Olivetolic acid cyclase is an enzyme of cannabinoid biosynthesis in Cannabis sativa. The site considered here is mostly helical, with a few strand residues and a loop tryptophan.

Target sequence: MAVKHLIVLKFKDEITEAQKEEFFKTYVNLVNIIPAMKDVYWGKDVTQKNKEEGYTHIVEVTFESVETIQDYIIHPAHVGFGDVYRSFWEKLLIFDYTPRK

Starting antibody Fv: VH: EVQLVESGGGLVQPGGSLRLSCAASGFTLSNNRMNWVRQAPGKGLEWVGEILANENLKTTHYAESVKGRFTISRDDSKNSLYLQMNSLKTEDTAVYYCAREVVYDFRTGKPYNGEDPWGQGTTVTVSS VL: DIVMTQTPLSLSVTPGQPASISCKSSQSFLDLYFPIKLNWVLQKPGQSPQRLIYETSKRDSGVPDRFSGSGSGTDFTLKISRVEAEDVGVYYCMQTIDPMTFGQGTKLEIK

The predicted pose of the binder on its target:
Amino acid sequence: MAVKHLIVLKFKDEITEAQKEEFFKTYVNLVNIIPAMKDVYWGKDVTQKNKEEGYTHIVEVTFESVETIQDYIIHPAHVGFGDVYRSFWEKLLIFDYTPRK
Amino acid sequence: EVQLVESGGGLVQPGGSLRLSCAASGFTLSNNRMNWVRQAPGKGLEWVGEILANENLKTTHYAESVKGRFTISRDDSKNSLYLQMNSLKTEDTAVYYCAREVVYDFRTGKPYNGEDPWGQGTTVTVSS
Amino acid sequence: DIVMTQTPLSLSVTPGQPASISCKSSQSFLDLYFPIKLNWVLQKPGQSPQRLIYETSKRDSGVPDRFSGSGSGTDFTLKISRVEAEDVGVYYCMQTIDPMTFGQGTKLEIK
């Protein structure tokens, strides 16, 4: 069953818009390197109904299964992304779910 | 062969300044997260600060005890890392090490040049 | 900051006997979005630190197989199956998540 991996994030206050654009450009490109990743989308919160929580951006990645999420987590490119960019975020919320109608 | 060599230590009075250097060989320094770590006499290891890999605007972070006084920089043409220490205090007396952390190339998924050596260290003594 | 707590702080071991050093983190590394980067470092008397174990359980090149690392979550252990005289020094656990932090050190001596 396909699994959607959602990442809702808040950047640290000192992170500039240029740095955020670099962050997402680099993350999206991981789909070309990490076989487990299928499709990547991201966006900024456009309605801001959760403004007090501080989260501003969301990423969505599709995986073939929960097991392939583990393959992604330990993949060297994902680890390397983290080595560079983990200092950019203040907090994350992650949901992994199987879509249902 | 991967090597890190620290230099620039010495005796300095409180309030003084000193610049430490870390020369890297066997790898490209700018492709790696680099750290300064110190050890006061008879004490354990203490992180001082870091500079992230070059592709990311050369972001730096510092321990609270040195923030505002110490600055980390890098000269890619010399493959060298620097620690500028200003407003030195006696509690800054320590051996200072530079250290690489293994970083994967997120574009290829391959680690940069293997092992994470520690240098030999350079001694800074802050005393009246 | 993630606090790393080592026990014991001092260890006196008869040659040939096993030794075990515990390291506990103030935060679970399983709640982080990247693999655990817990290292073990040995500083022999009069020398600079040298890495023994990286990523919890991987031995560095040239490290004898009598050294092993294990653990997950908040609890990590370095074991030496048979202590030799050359193993004396101070052992530090360290995590390399932002920011890098170290345990207090465990001094290993031969009795």

All structures and binding effects here are computed, and no binder has been made or tested. H: and L: mark the antibody's heavy and light chains, each numbered sequentially, and unprefixed residues are the target's. Each variant builds on the running best, initially the starting design, and its substitutions are discarded unless stated otherwise.

## Variant 1

The substitutions are H:arginine 33 to phenylalanine and H:glutamate 55 to lysine. The starting design has no reliable pose, so its contacts are unknown. Against the running best, this variant loses on predicted affinity. Its own placement is too uncertain to show why.

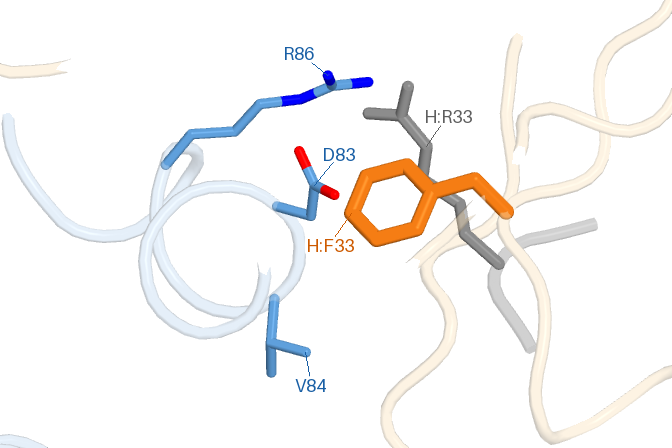
H:arginine 33 to phenylalanine near Asp83, Val84 and Arg86, with the old side chain gray, the new orange and target residues blue. Only one of the repeated predictions is pictured each time, with dashes for its possible hydrogen bonds; the text follows the consensus of the predictions, so the two can differ.

## Variant 2

H:glycine 109 to lysine joins L:lysine 37 to tyrosine, again without known contacts. My read of the prediction: probably a loss in affinity. No dependable pose emerges to explain it.

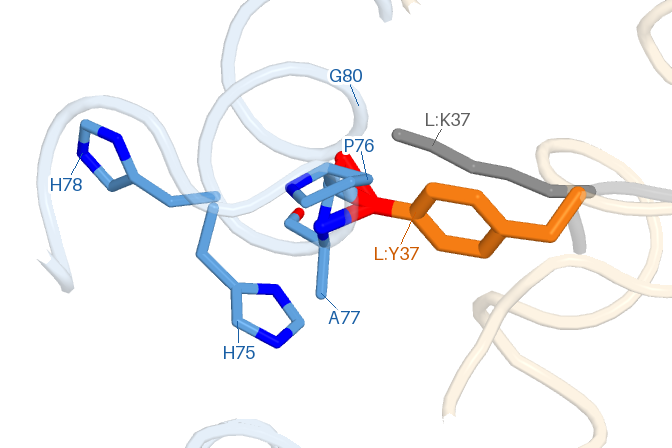
L:lysine 37 to tyrosine, overlaid in the new pose near His75, Pro76 and His78.

## Variant 3

H:glutamate 55 to alanine and L:isoleucine 97 to aspartate both replace residues whose partners are unknown. The modelled hold on the target is tighter, and this becomes the running best.

A pose now emerges. H:Ala55 hydrogen-bonds through its backbone to Gln19 and rests against Tyr85, while L:Asp97 grazes Arg86. A small side chain may let the heavy-chain backbone approach the target, though either substitution could be responsible.

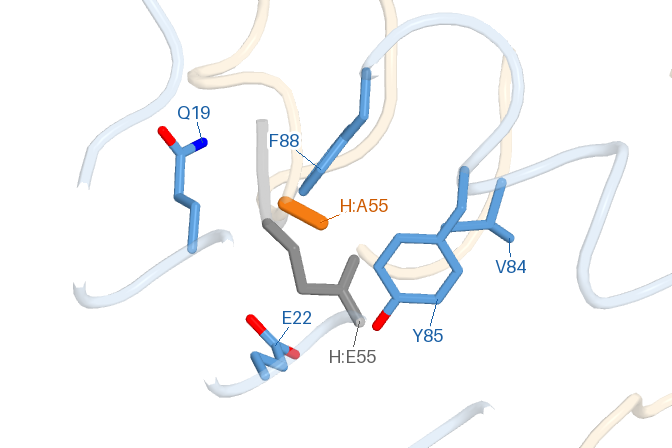
H:glutamate 55 to alanine, overlaid in the new pose near Gln19, Glu22 and Tyr85.

## Variant 4

H:alanine 55 to glutamate alters the partner of Gln19 and Tyr85, and H:glycine 109 to lysine alters a residue skimming Ile33, Pro76 and Ala77. The binder is expected to lose affinity relative to the running best. The pose becomes uncertain again, perhaps because long, charged side chains fit poorly at one or both positions.

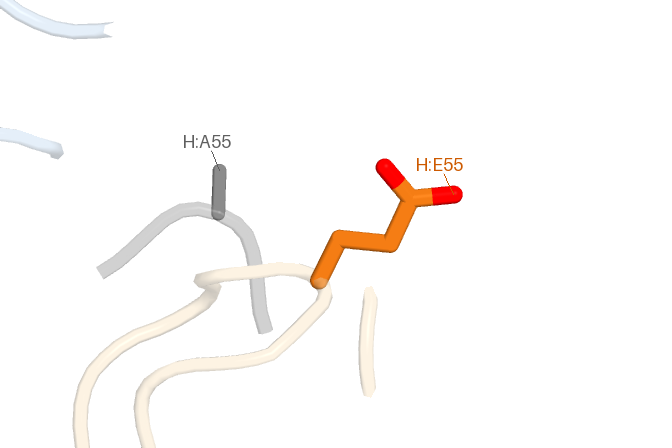
H:alanine 55 to glutamate, overlaid in the new pose with no target residue nearby.

## Variant 5

Next come H:arginine 107 to tryptophan and H:glycine 109 to tryptophan. Both old residues brush Ile33, and the glycine also skims Pro76 and Ala77. The variant shows greatly reduced binding in the prediction. It cannot be placed reliably, and two bulky rings may be more than this loop accommodates.

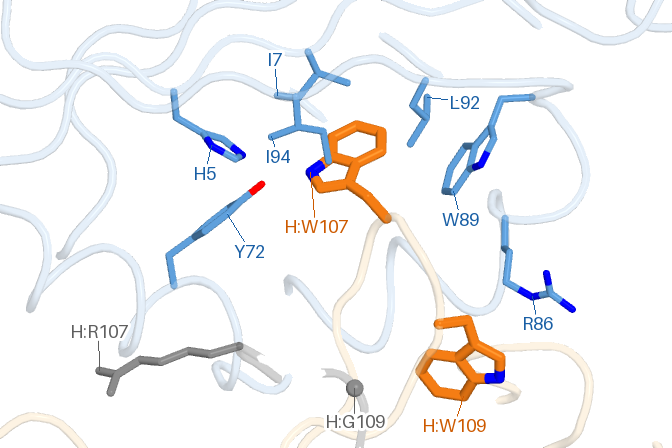
H:arginine 107 and H:glycine 109 to tryptophan, overlaid in the new pose near Tyr72, Arg86 and Trp89.

## Variant 6

H:glutamate 101 to glutamine, at a position without steady contact, accompanies H:glycine 109 to lysine, beside Ile33, Pro76 and Ala77. Predicted binding deteriorates, and the pose is unresolved. Every replacement of H:Gly109 so far fares badly, suggesting that the loop needs glycine's compactness or flexibility, although none is tested alone.

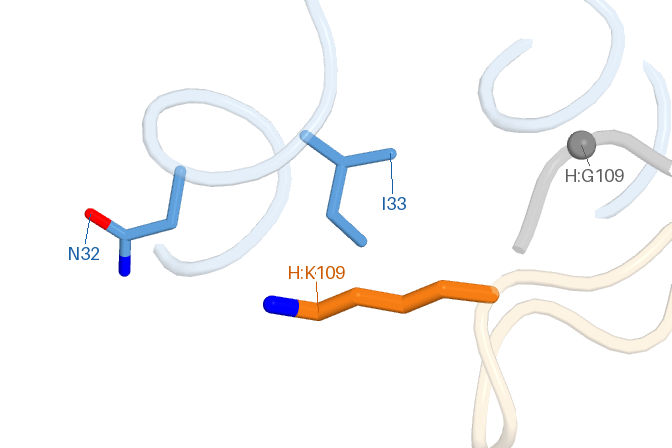
H:glycine 109 to lysine, overlaid in the new pose near Asn32 and Ile33.

## Variant 7

H:lysine 58 to glycine and L:phenylalanine 29 to leucine replace residues with no lasting target contact. This variant wins on predicted affinity and becomes the running best. Neither new residue engages the target, so contacts do not explain the gain.

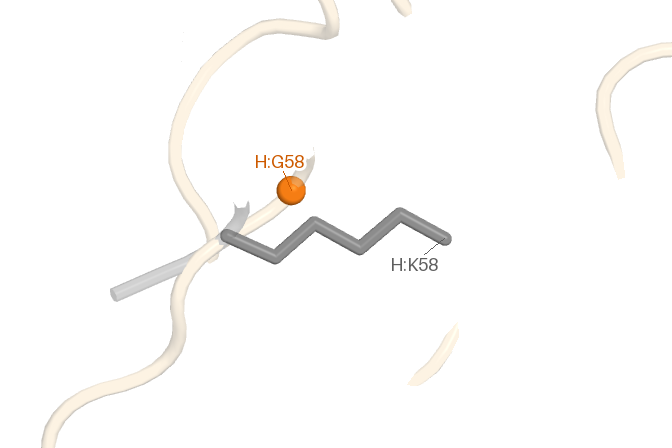
H:lysine 58 to glycine, with no target residue nearby.

## Variant 8

H:valine 102 to asparagine and L:tyrosine 33 to glutamine change residues lying against Asp83 and Ile94, respectively. My read of the prediction: probably no real difference.

H:Asn102 only grazes Asp83 and Val84, while L:Gln33 meets Leu92 and Ile94, and L:Asp31 gains a salt bridge to Arg86. Lost packing and improved charge pairing may cancel.

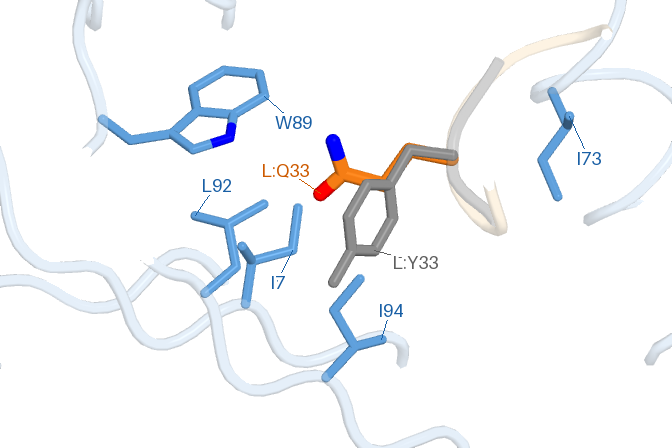
L:tyrosine 33 to glutamine near Trp89, Leu92 and Ile94.

## Variant 9

L:tyrosine 33 to methionine removes the ring against Ile94, and L:threonine 96 to tryptophan enlarges a residue just reaching Arg86. The computed hold is looser.

L:Met33 nestles against Ile7, Trp89 and Leu92, and L:Trp96 against Asp83, but H:Asn56 loses its hydrogen bond to the Val84 backbone. The added nonpolar contact may not repay disturbances elsewhere.

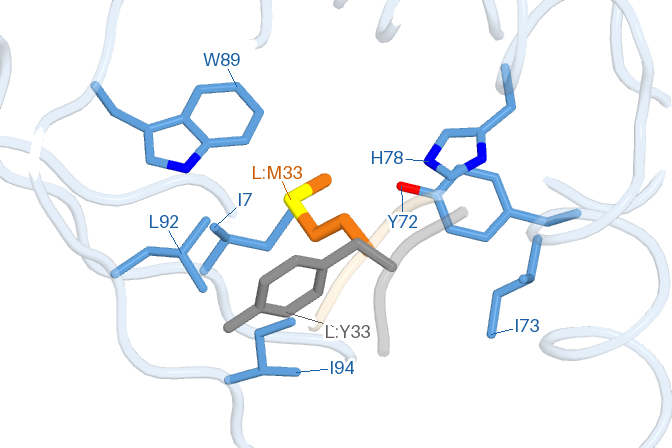
L:tyrosine 33 to methionine near Ile7, Trp89 and Leu92.

## Variant 10

H:valine 102 to arginine and L:tyrosine 33 to glutamate revisit the neighbours of Asp83 and Ile94. The binder is expected to show a large gain in affinity, and it becomes the running best.

L:Glu33 hydrogen-bonds to His5, Tyr72 and His78 while retaining contact with Ile94, and H:Arg102 lies against the acidic Asp83. L:Lys37 also no longer sits near the like-charged Arg86. A carboxylate plausibly satisfies hydrogen-bond donors in an otherwise greasy pocket, though the arginine's share cannot be separated.

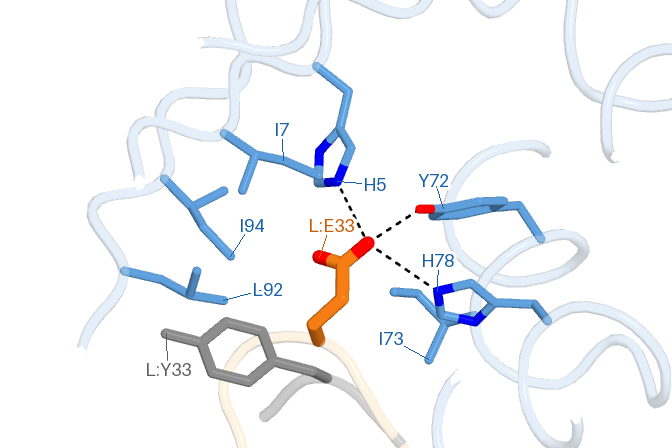
L:tyrosine 33 to glutamate near His5, Tyr72 and His78.

## Variant 11

H:arginine 33 to lysine and L:threonine 96 to alanine affect residues without stable target partners. The variant shows reduced binding in the model. The new residues also lack partners, and added packing elsewhere leaves the loss unexplained.

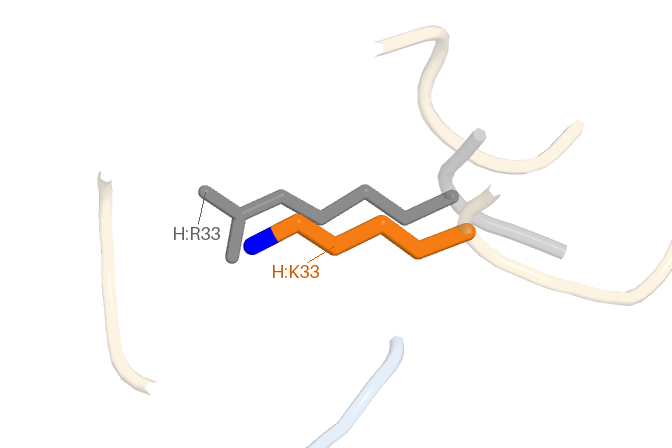
H:arginine 33 to lysine, with no target residue nearby.

## Variant 12

H:alanine 55 to methionine changes the contact with Gln19 and Tyr85, while L:glutamate 33 to asparagine changes the partner of His5, Tyr72 and His78. Predicted binding deteriorates sharply.

H:Met55 touches Val84 and Tyr85 but lacks the Gln19 bond, and L:Asn33 merely brushes Ile73, His78 and Ile94. Lost hydrogen bonds at both positions are the likely cause, with asparagine apparently too short to reach.

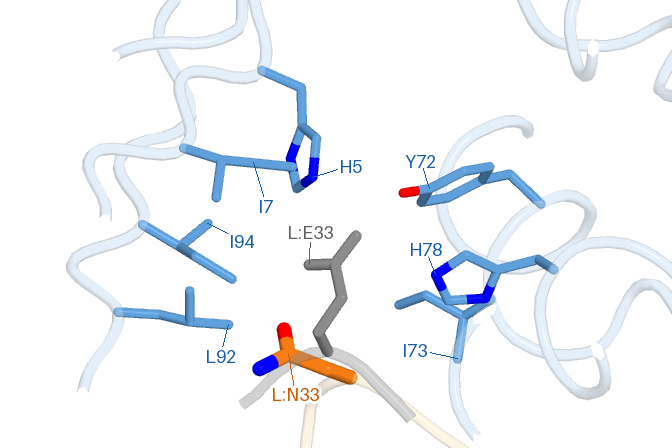
L:glutamate 33 to asparagine near His5, Tyr72 and His78.

## Variant 13

L:phenylalanine 34 to tryptophan enlarges a ring set among His78, Gly82, Arg86 and Trp89, and L:aspartate 97 to phenylalanine removes a charge grazing Arg86. Against the running best, the variant loses heavily on predicted affinity.

L:Trp34 hydrogen-bonds to the His78 backbone and L:Phe97 leans on Arg86, but H:Phe106 loses Phe81 and Val84. Extra light-chain bulk may unseat the heavy chain.

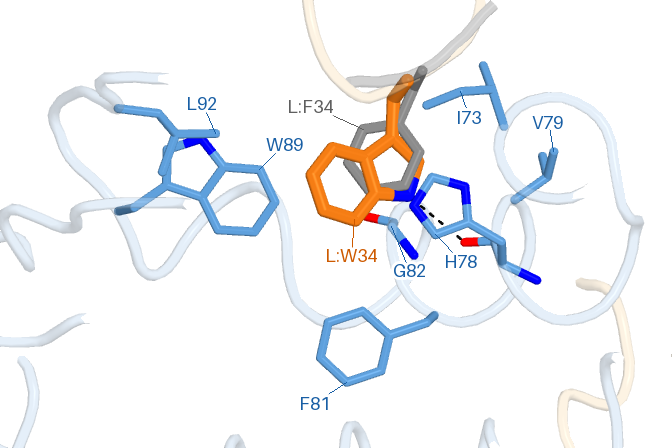
L:phenylalanine 34 to tryptophan near His78, Phe81 and Trp89.

## Variant 14

H:arginine 107 to methionine alters a light contact with Ile33, and L:aspartate 31 to glutamine alters a salt bridge to Arg86. My read: probably no real difference in predicted affinity. H:Met107 skims Asn29 and Ile33, while L:Gln31 hydrogen-bonds to Arg86, perhaps standing in for the charge pair.

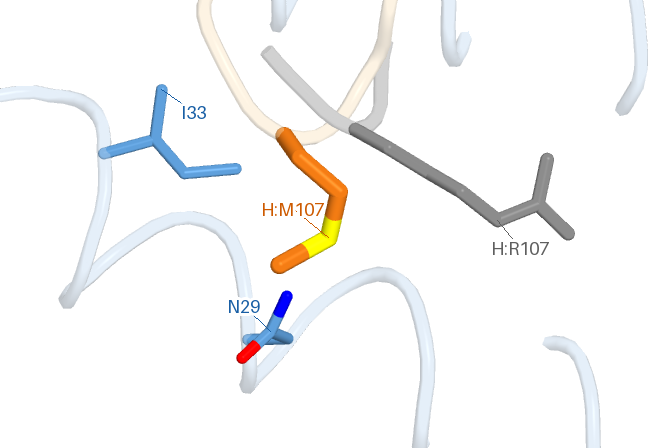
H:arginine 107 to methionine near Asn29 and Ile33.

## Variant 15

H:threonine 108 to phenylalanine replaces a residue brushing Ile33, and L:glutamate 33 to tryptophan replaces the one bonded to His5, Tyr72 and His78. The modelled hold is much looser.

H:Phe108 finds no steady partner. L:Trp33 reaches Ile7, Phe23, Tyr27, Trp89, Leu92 and Ile94 and bonds to Tyr72, but to neither histidine. Filling the pocket seems a poor substitute for matching its polar groups.

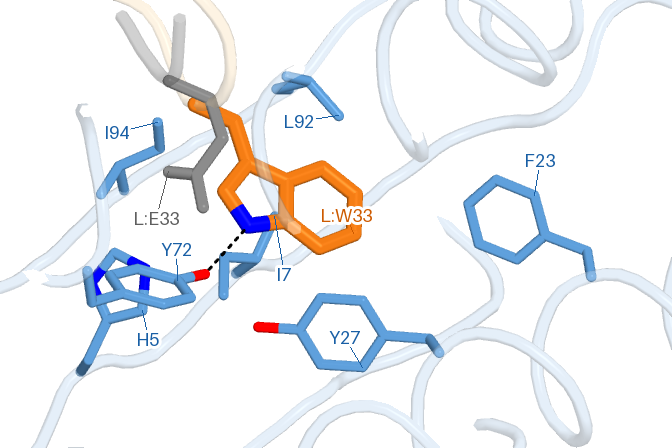
L:glutamate 33 to tryptophan near Phe23, Tyr27 and Tyr72.

## Variant 16

H:alanine 55 to tryptophan enlarges the partner of Gln19 and Tyr85, and L:leucine 32 to phenylalanine enlarges a residue grazing Leu92 and Ile94. A large loss in affinity is expected. Both rings make only glancing contacts, the backbone bond to Gln19 disappears, and L:Glu33 leaves Ile94, suggesting that bulk shifts the binder.

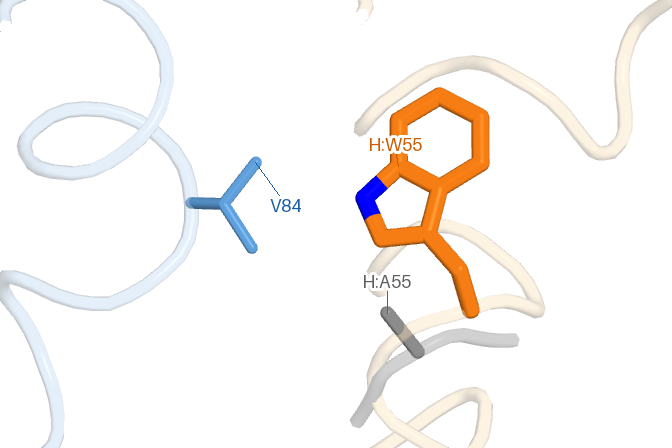
H:alanine 55 to tryptophan, overlaid in the new pose near Val84.

## Variant 17

H:tyrosine 104 to methionine changes a ring on Pro76 and Val79. H:phenylalanine 106 to tyrosine changes one surrounded by Thr26, Ala77, Gly80, Phe81, Val84 and Tyr85. The variant shows reduced computed binding.

H:Met104 shifts to His75, Pro76 and Ala77, while H:Tyr106 keeps the same neighbours. Losing Val79 or burying an unpaired hydroxyl could be the cost.

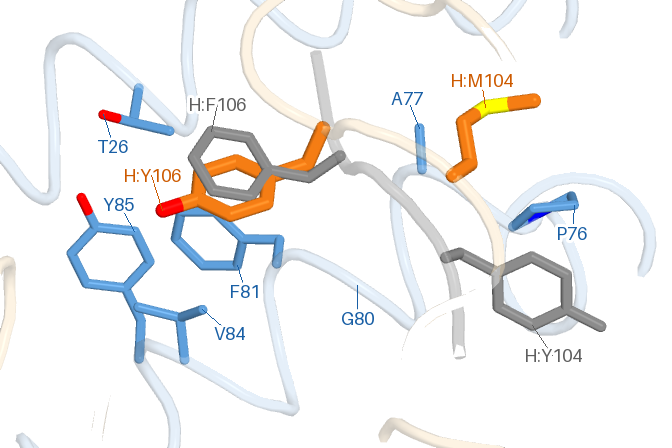
H:tyrosine 104 to methionine and H:phenylalanine 106 to tyrosine near Pro76, Phe81 and Tyr85.

## Variant 18

L:lysine 37 to tyrosine replaces a salt-bridge partner of Asp83, and L:leucine 38 to proline replaces a residue without steady contact. Predicted binding stays about the same. L:Tyr37 settles against Val79 and L:Pro38 remains uninvolved. That packing, with new hydrogen bonds from H:Arg33 and H:Asn56, may offset the missing bridge.

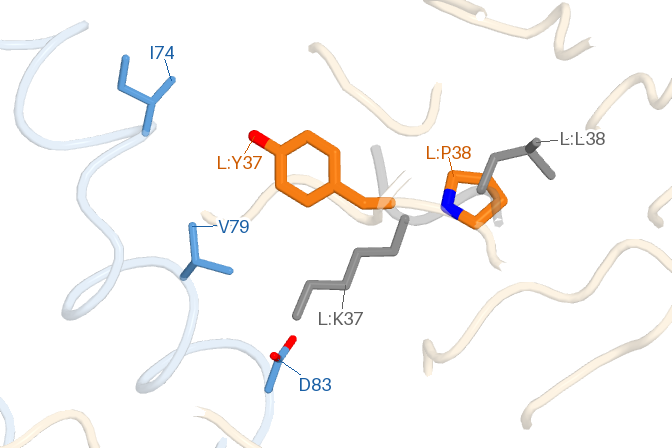
L:lysine 37 to tyrosine and L:leucine 38 to proline near Ile74, Val79 and Asp83.

## Variant 19

L:phenylalanine 34 to leucine changes the ring against His78, Gly82, Arg86 and Trp89, and L:lysine 37 to arginine changes the bridge to Asp83. Against the running best, this variant loses on predicted affinity. Both new residues keep those partners, and L:Arg37 adds Val79, so the contacts offer no clear reason.

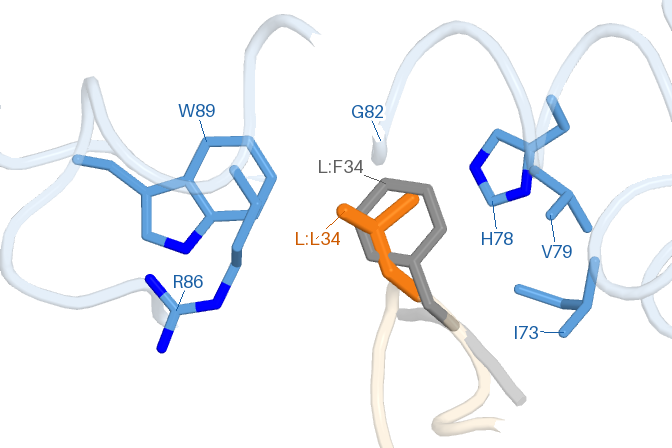
L:phenylalanine 34 to leucine near His78, Arg86 and Trp89.

## What the target favors

The overall best is variant 10, predicted to bind far better than the start, with moderate confidence in its interface. It carries H:Ala55, H:Gly58, H:Arg102, L:Leu29, L:Glu33 and L:Asp97.

Final sequence: VH: EVQLVESGGGLVQPGGSLRLSCAASGFTLSNNRMNWVRQAPGKGLEWVGEILANANLGTTHYAESVKGRFTISRDDSKNSLYLQMNSLKTEDTAVYYCARERVYDFRTGKPYNGEDPWGQGTTVTVSS VL: DIVMTQTPLSLSVTPGQPASISCKSSQSLLDLEFPIKLNWVLQKPGQSPQRLIYETSKRDSGVPDRFSGSGSGTDFTLKISRVEAEDVGVYYCMQTDDPMTFGQGTKLEIK

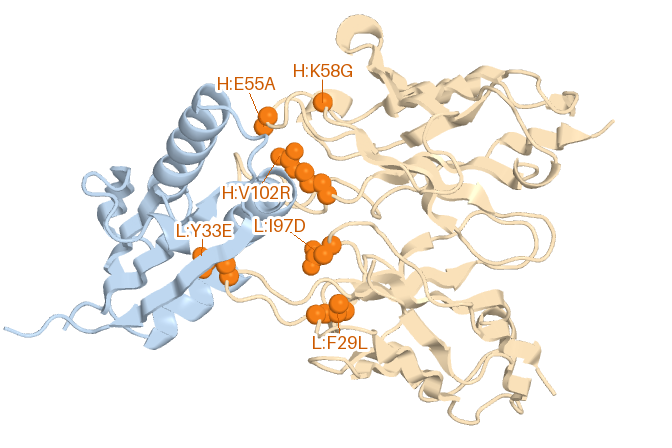
The final complex, with the target pale blue, the binder pale orange and side chains that differ from the start as orange spheres.

Because substitutions come in pairs, preferences at single positions are inferences. The predictions favor glutamate at L:33, reaching His5, Tyr72 and His78, and a small residue at H:55 whose backbone can meet Gln19. They also favor the aromatic rings of H:Tyr104, H:Phe106 and L:Phe34 against the helical surface. Complementary charges complete the interface, with H:Arg102 and L:Lys37 at Asp83 and L:Asp31 at Arg86, though both light-chain salt bridges appear replaceable.

The predictions disfavor enlarging H:Ala55 or H:Gly109, reshaping those aromatic side chains, and trading L:Glu33 for something shorter or bulkier. More contact alone is no assurance of better predicted binding, especially when it costs hydrogen bonds.